The target was the flagellar FliJ protein from Priestia.

Target sequence: MTEKQKTRLEELMKQVVIERRSLSKKELKELHSLLAMEIAELEAQKKEANSDRFSLVVDIGFYKGMQKKVVKLQERKPLGQQLEDQIAFMEKAIQQMETESTQLKEKREQEQFYKQYEEKYNRDIDNVF

Starting antibody Fv, with heavy (H:) and light (L:) chains each numbered sequentially: VH: QVQLVQSGAEVKKPGSSVKVSCKASGYYDFPSQLHWVRQAPGQGLEWMGWIIIFNGNTQYNEKFKGRVTITADKSTSTAYMELSSLRSEDTAVYYCARGRAGFEYWGQGTTVTVSS VL: DIQMTQSPSSLSASVGDRVTITCKASQNINKALAWYQQKPGKAPKSLISSASKLQSGVPSRFSGSGSGTDFTLTISSLQPEDFATYFCQQDLTPPPTFGQGTKVEIK

Structure prediction before any mutation:
């Protein structure tokens, strides 16, 4: 991603997360594209290290959660109850990812760390939407 | 372009508290894992804990759990580290830092001196 | 906690020398290792992430290698501005931990 694209991603994220502004369809498409590029960069860093570094897992989980939310908003569903349902879906999806990450015997500490973080992460998305 | 700007130096008495601020700006404001790392004079680096500015979620090094409190104000992208029950061995430079693969960005440091 | 041990604690070298600093982790950290340079009175500067990835703006004379428990930082041709203390750090498992540092002095 270019510096301009990274700055634009931050601007859109502040508008959604901090300012709670409803984004237009054009802005939602832009945000989805920028999130996809950031996720790809982070996944490449994770693969380069051949490890699930805790700081990368945190950032990847956050951006993937936001991207899923953007997709749901793009489907033109009513905002009220659908936003609440989308938050509940994200919580279940993250919980399922923790369960299906089944290197249980080798990675117990990492699984407990990621699960604690993802639970806290989902709570904050609820507070934004 | 990521910038971390910390509050100024502090001189404190034993038993008191200090609260250091770190204002984050630039591209990596989200999800903004902000770490606190200290360095006593002539010593190595010691991780104290982290916060996610967006949600206020924290994790502490057990060495400091009970004495350190890390908070954030997401509207100003500012994190705070408060260390209580100060002792002379808490004399150090306190840094905020962030990054995905190690700490790519560091604040300028805040010197905290604990003396009678 | 994962302990990081650096070797040597200090060294003296001449401009143009090849300098090698090692870092050993107490358990397998894959490639989750970073290197920092710190000059007196300054914050640390990130040099290398993921054991071998050179950070933007860092001179190509710096390189890193290793995986698992044994890691190396190499300065291929030491320059006067490379006088500093160097730290390694693991970031695989919290708490992230640092080596004790290696002070590089220029003769």
């Amino acid at each position: 991603m270019t510096e301009k694209q990274k700055t634009r991603l931050e601007e859109l994220m502040k508008q959604v997360v901090i300012e709670r502004r409803s984004l237009s369809k054009k802005e939602l498409k832009e945000l989805h594209s920028l999130l996809a590029m950031e996720i790809a960069e982070l996944e490449a860093q994770k693969k380069e290290a051949n490890s699930d570094r805790f700081s990368l897992v945190v950032d990847i989980g956050f951006y993937k959660g936001m991207q899923k939310k953007v997709v749901k908003l793009q489907e033109r569903k009513p905002l009220g109850q659908q936003l609440e349902d989308q938050i509940a879906f994200m919580e279940k999806a993250i919980q399922q990812m923790e369960t299906e990450s089944t290197q249980l015997k080798e990675k117990r500490e990492q699984e407990q760390f990621y699960k604690q973080y993802e639970e806290k992460y989902n709570r904050d998305i609820d507070n934004v939407f | 372009q990521v910038q971390l700007v910390q509050s100024g130096a502090e001189v404190k008495k034993p038993g008191s508290s200090v609260k250091v601020s770190c204002k984050a700006s630039g591209y990596y404001d989200f999800p903004s894992q902000l770490h606190w790392v200290r360095q006593a004079p002539g010593q190595g680096l010691e991780w104290m804990g982290w916060i996610i500015i967006f949600n206020g979620n924290t994790q502490y090094n057990e060495k400091f759990k009970g004495r350190v409190t890390i908070t954030a104000d997401k509207s100003t992208s500012t994190a705070y580290m408060e260390l209580s029950s100060l002792r002379s061995e808490d004399t150090a430079v306190y840094y905020c830092a962030r990054g995905r693969a190690g700490f790519e960005y560091w604040g300028q440091g805040t010197t905290v001196t604990v003396s009678s | 906690d994962i302990q990081m041990t650096q070797s040597p604690s200090s060294l003296s070298a001449s401009v143009g020398d090849r300098v090698t600093i090692t870092c050993k982790a107490s358990q397998n950290i894959n490639k989750a290792l970073a290197w920092y340079q710190q000059k007196p009175g300054k914050a640390p500067k990130s040099l290398i992430s993921s054991a071998s990835k050179l950070q933007s703006g860092v001179p190509s004379r710096f390189s890193g290698s290793g995986s698992g428990t044994d890691f190396t930082l190499t300065i291929s041709s030491l320059q006067p501005e490379d006088f500093a203390t160097y730290f390694c750090q693991q970031d695989l498992t919290p708490p992230p931990t640092f080596g004790q540092g290696t002070k590089v002095e220029i003769k």

Structures were computed rather than measured, as was each verdict on whether binding rose, fell or held.

## Step 1: Three loops

The combination of H:Asn57Tyr, L:Ser50Tyr and L:Pro94Lys was inferior to the starting design by the score. Originally, L:Ser50 lay against target Ala49 and hydrogen-bonded to target Arg53, L:Pro94 met target Phe54, and H:Asn57 had no stable partner. The variant could not be placed reliably on the target, so no single replacement could be blamed.

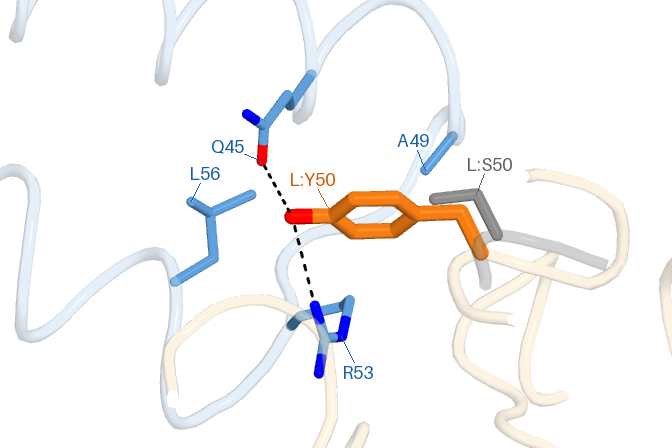
L:Ser50Tyr is shown with the old side chain in gray, the new one in orange, and target Gln45, Ala49, Arg53 and Leu56 in blue. In every panel, a dashed line is a polar contact in that particular model; the text goes by what most predictions agree on, which may be fewer bonds.

## Step 2: A proline in CDR-L3

L:Pro95Thr proved far superior to the start by the score and became the best design so far. Neither residue made a lasting target contact. Elsewhere, L:Asp91 gained a salt bridge with target Arg53, H:Tyr28 met target Glu10, and H:Gln33 replaced H:His35 against target Phe54 while losing its hydrogen bonds to the target. Removing the constraining proline may have let the loop settle differently.

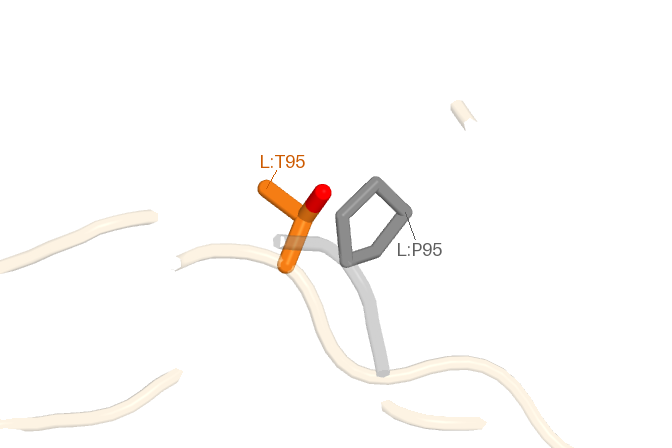
L:Pro95Thr is shown with no target residue near enough to draw.

## Step 3: A proline in CDR-H1

By the score, H:Pro31Tyr was inferior to the best design so far. Proline had rested against target Asp59, Phe62 and Tyr63; tyrosine kept the aromatic partners but exchanged Asp59 for Met13. The backbones of H:Tyr28 and H:Phe30 lost their hydrogen bonds to target Glu10 and Tyr63, respectively, suggesting that the larger ring displaced the loop.

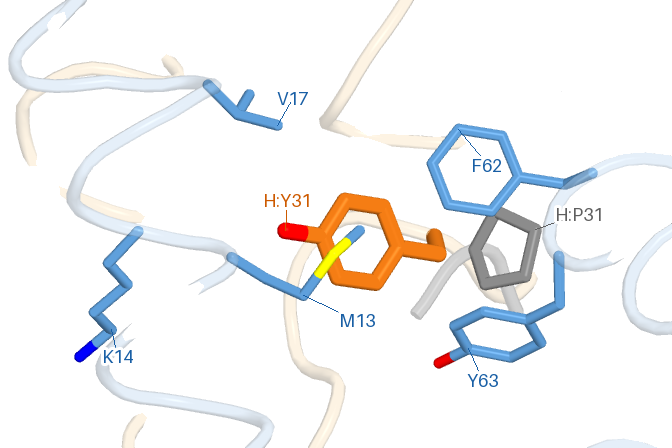
H:Pro31Tyr appears with target Met13, Lys14, Val17, Phe62 and Tyr63, the old binder overlaid on the new pose.

## Step 4: The middle of CDR-H3

H:Arg100Tyr was inferior by the score and was dropped. Arginine had formed salt bridges with target Glu38 and Asp59. Tyrosine still met target Leu42 and hydrogen-bonded to Asp59, but both bridges disappeared and the pose moved. A neutral ring was probably a poor substitute for a positive charge beside these carboxylates.

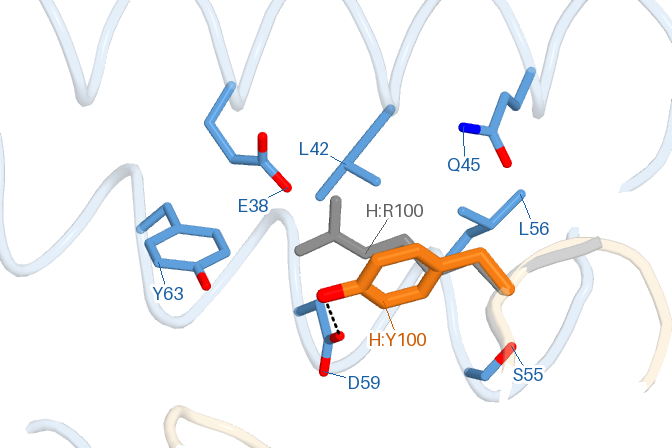
H:Arg100Tyr appears with target Glu38, Leu42, Gln45, Ser55, Leu56, Asp59 and Tyr63, the old binder overlaid on the new pose.

## Step 5: Both chains

Together, H:Pro31Ser, H:Asn57Gly and L:Lys53Thr gave a design inferior by the score. Serine hydrogen-bonded to target Asp59 but lacked proline's contact with Tyr63, while glycine only grazed target Lys120. Threonine gave up lysine's salt bridge to target Glu48. Lost charge pairing or looser loops could have contributed, but their effects were not separated.

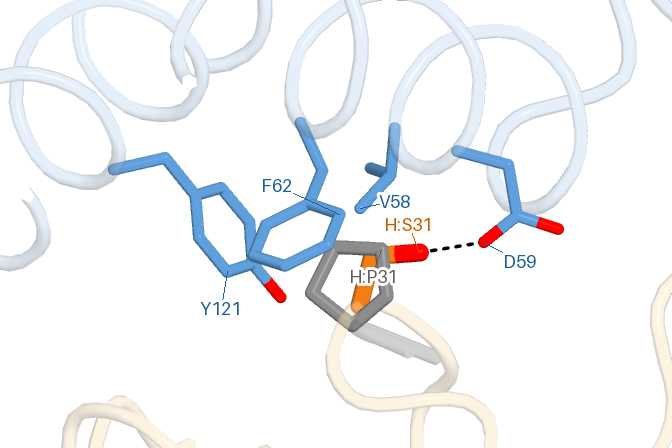
H:Pro31Ser appears with target Val58, Asp59, Phe62 and Tyr121, the old binder overlaid on the new pose.

## Step 6: A hydroxyl group

H:Tyr28Phe was about level with the best design so far, and tyrosine stayed. Tyrosine had contacted target Glu10 and hydrogen-bonded to it through its backbone. Phenylalanine lacked that bond but lay along target Glu10, Met13, Lys14 and Val17, so broader packing may have offset the loss.

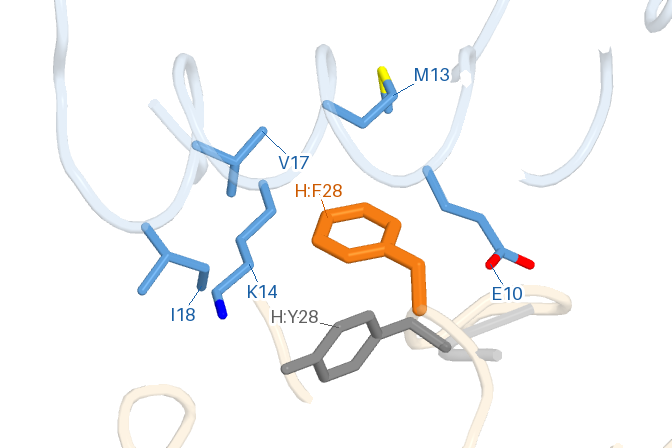
H:Tyr28Phe is shown with target Glu10, Met13, Lys14, Val17 and Ile18.

## Step 7: Two heavy-chain loops

A design combining H:Asp29Asn, H:Ser32Gly and H:Phe54Leu was superior by the score, and all three were carried forward. Asparagine brushed target Glu10, whereas aspartate had held no stable contact. Glycine gave up serine's hydrogen bond to target Asp59, and leucine preserved phenylalanine's hydrophobic contacts with target Val17 and Phe62. Removing a negative charge near Glu10 may have helped, although no replacement was tested alone.

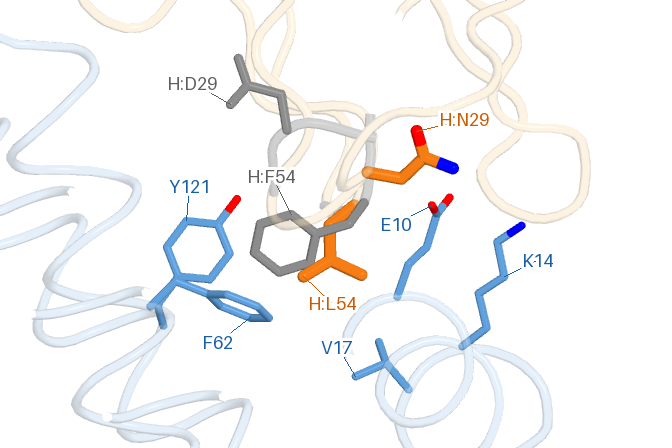
H:Phe54Leu and H:Asp29Asn appear with target Glu10, Lys14, Val17, Phe62 and Tyr121, the old binder overlaid on the new pose.

## Step 8: A leucine in CDR-L3

With L:Leu92Phe, the design became far inferior by the score. Leucine had shared a backbone-to-backbone hydrogen bond with target Phe54, whereas phenylalanine only skimmed target Asp52 and Phe54. The bulkier ring may have kept the two backbones from aligning.

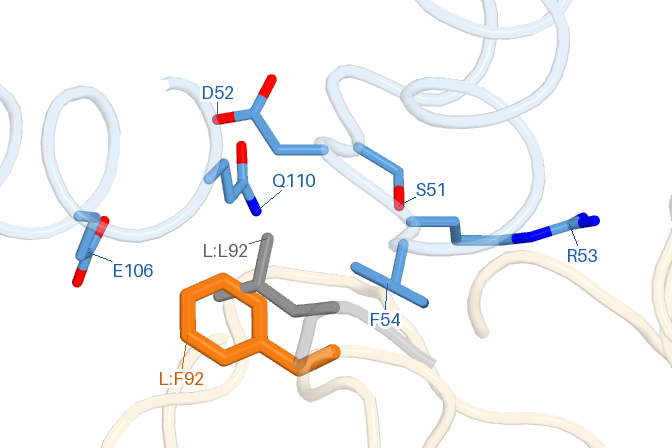
L:Leu92Phe is shown with target Ser51, Asp52, Arg53, Phe54, Glu106 and Gln110.

## Step 9: A glycine in CDR-H3

The score rated H:Gly99Glu inferior to the best design so far. Glutamate pressed against target Ser55, which glycine had scarcely reached. However, the pose changed, and neighboring H:Arg100 lost its backbone hydrogen bond to target Ser55 and its contact with Leu56. The loop seemed to have little room for this side chain.

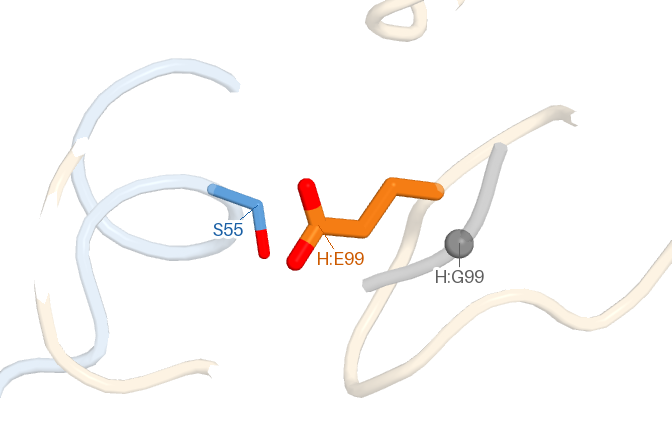
H:Gly99Glu is shown with target Ser55.

## Step 10: The base of CDR-H3

H:Arg98Tyr was far inferior by the score. Neither residue consistently touched the target, so direct contacts did not explain the result. H:Tyr28, H:Leu54 and H:Arg100 lost packing against target Glu10, Val17 and Leu56, respectively, suggesting that H:Arg98 supported the surrounding loops.

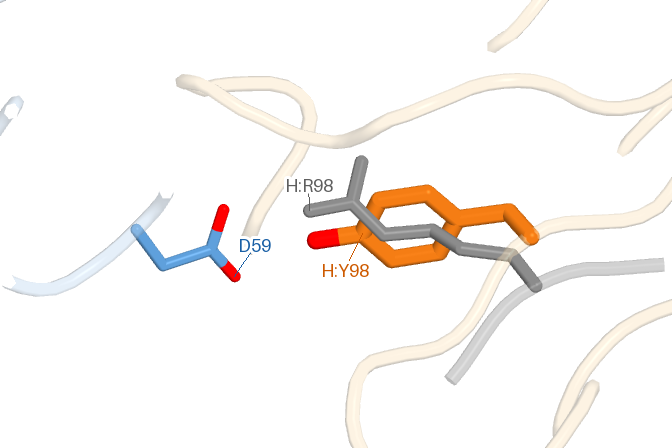
H:Arg98Tyr is shown with target Asp59.

## Step 11: The start of CDR-H1

H:Tyr27Arg, superior by the score, gave a new best design so far. Tyrosine had only grazed target Glu10; arginine formed a salt bridge with target Glu3 and lay against Lys6. Meanwhile, target Ser55 gained a hydrogen bond with H:Gln33 and lost one with the H:Arg100 backbone. The long, positive side chain probably helped by reaching an unused acidic partner.

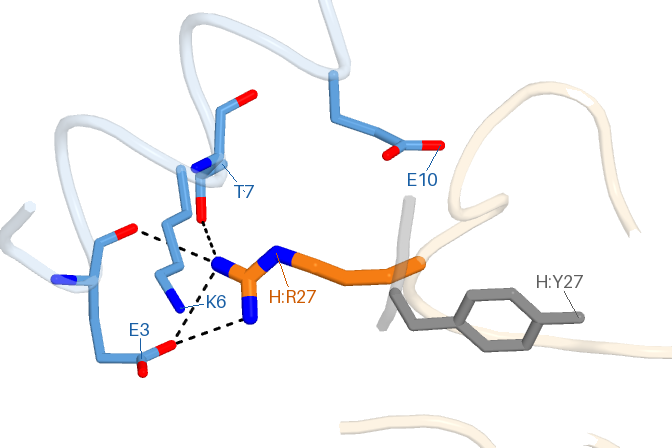
H:Tyr27Arg is shown with target Glu3, Lys6, Thr7 and Glu10.

## Step 12: An asparagine in CDR-H1

Against that design, H:Asn29Glu was inferior by the score. Asparagine had lightly touched target Glu10 and Tyr63, and glutamate kept only the latter. This small difference explained little, though repulsion from Glu10 was plausible and consistent with step 7.

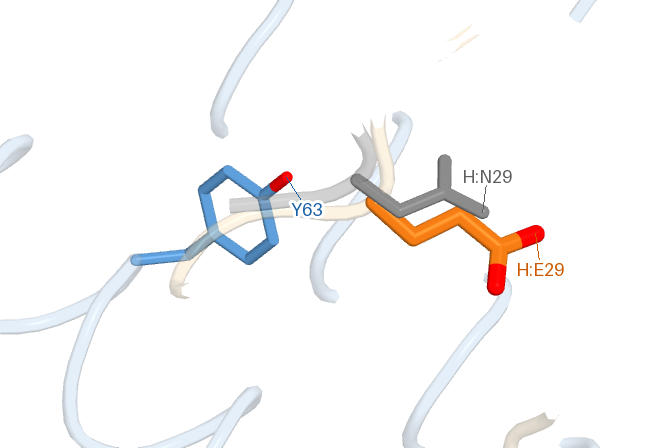
H:Asn29Glu appears with target Tyr63, the old binder overlaid on the new pose.

## Step 13: An asparagine in CDR-H2

H:Asn55Leu left the score essentially unchanged and was not kept. Asparagine had no regular partner, and leucine merely brushed target Phe62. Elsewhere, H:Tyr28 gained contact with target Lys14, while H:Phe30 and H:Lys74 lost theirs with target Val17 and Ile18, respectively. The position seemed too peripheral for added hydrophobicity to matter.

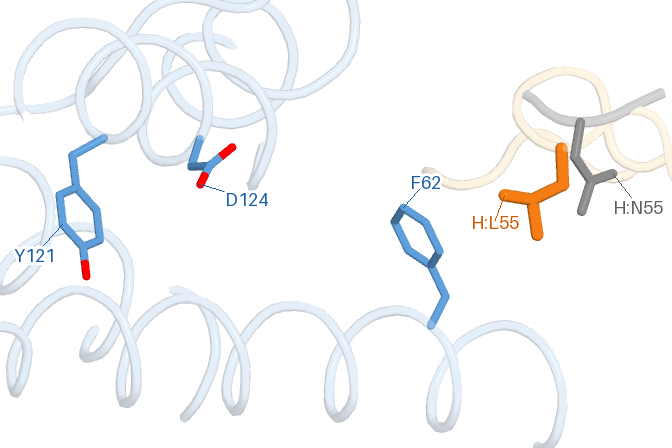
H:Asn55Leu is shown with target Phe62, Tyr121 and Asp124.

## Step 14: A serine in CDR-L2

L:Ser50Asn came out inferior by the score. Asparagine preserved serine's hydrogen bond to target Arg53 and contact with Ala49, but no longer met Glu48. L:Lys31 also lost its packing and backbone hydrogen bond with target Ala49, so even modest extra bulk may have crowded this region.

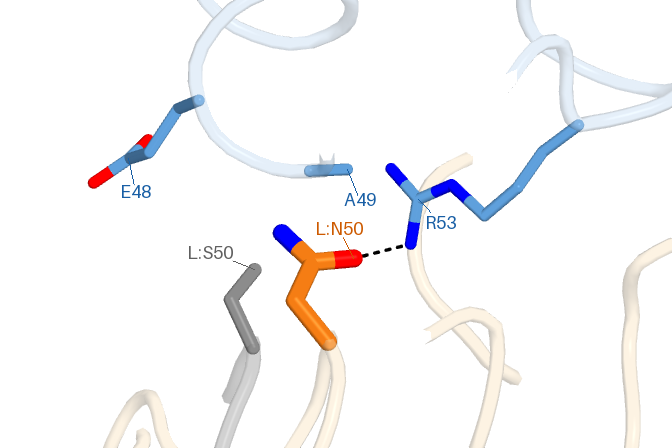
L:Ser50Asn is shown with target Glu48, Ala49 and Arg53.

## Step 15: CDR-L3 revisited

By the score, L:Leu92Tyr was far inferior to the best design so far. Leucine's backbone hydrogen bond with target Phe54 gave way to one with Arg108 as the binder repositioned. L:Asp91 took over the Phe54 bond, but L:Asn30 and L:Lys31 lost theirs to target Asn50 and Ala49. As in step 8, an aromatic ring appeared to disturb the backbone fit.

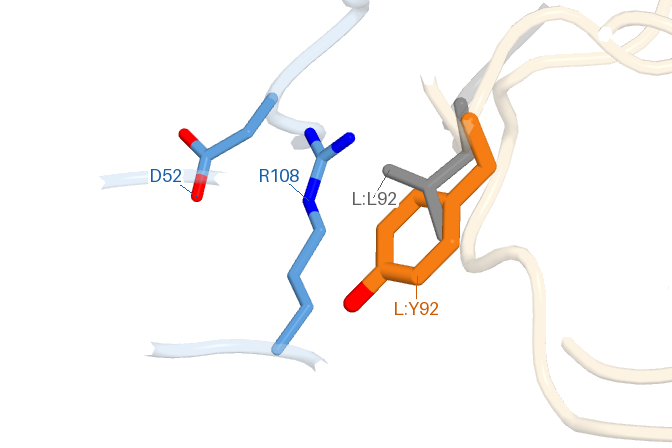
L:Leu92Tyr appears with target Asp52 and Arg108, the old binder overlaid on the new pose.

## The resulting design

The overall best came from step 11 and carried L:Pro95Thr, H:Asp29Asn, H:Ser32Gly, H:Phe54Leu and H:Tyr27Arg. It was far superior to the start by the score, and its interface was predicted with moderate confidence.

Final sequence: VH: QVQLVQSGAEVKKPGSSVKVSCKASGRYNFPGQLHWVRQAPGQGLEWMGWIIILNGNTQYNEKFKGRVTITADKSTSTAYMELSSLRSEDTAVYYCARGRAGFEYWGQGTTVTVSS VL: DIQMTQSPSSLSASVGDRVTITCKASQNINKALAWYQQKPGKAPKSLISSASKLQSGVPSRFSGSGSGTDFTLTISSLQPEDFATYFCQQDLTPTPTFGQGTKVEIK

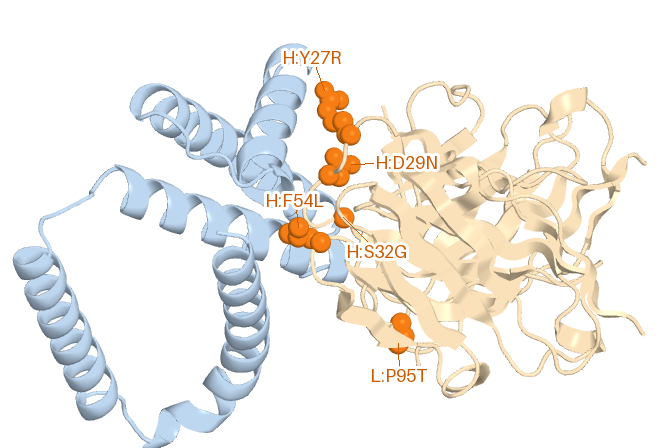
The final complex is shown with the target in pale blue, the binder in pale orange, and side chains that differ from the start as orange spheres.

The predictions favored hydrophobic packing flanked by complementary charges. H:Phe30, H:Pro31 and H:Leu54 covered the helical surface around target Val17 and Phe62, while H:Trp50 and L:Pro94 met target Phe54. Positive side chains suited H:27, H:100 and L:53, facing target Glu3, the Glu38 and Asp59 pair, and Glu48, respectively. Negative L:Asp91 matched target Arg53, and polar H:Gln33 bonded to target Ser55 and Asp59.

The models also favored residues that apparently maintained loop fit: leucine at L:92, small serine at L:50, glycine at H:99 and, without steady target contact, threonine at L:95 and arginine at H:98. They argued against aromatic replacements at L:92, H:31, H:98 and H:100, and against glutamate at H:29 or H:99.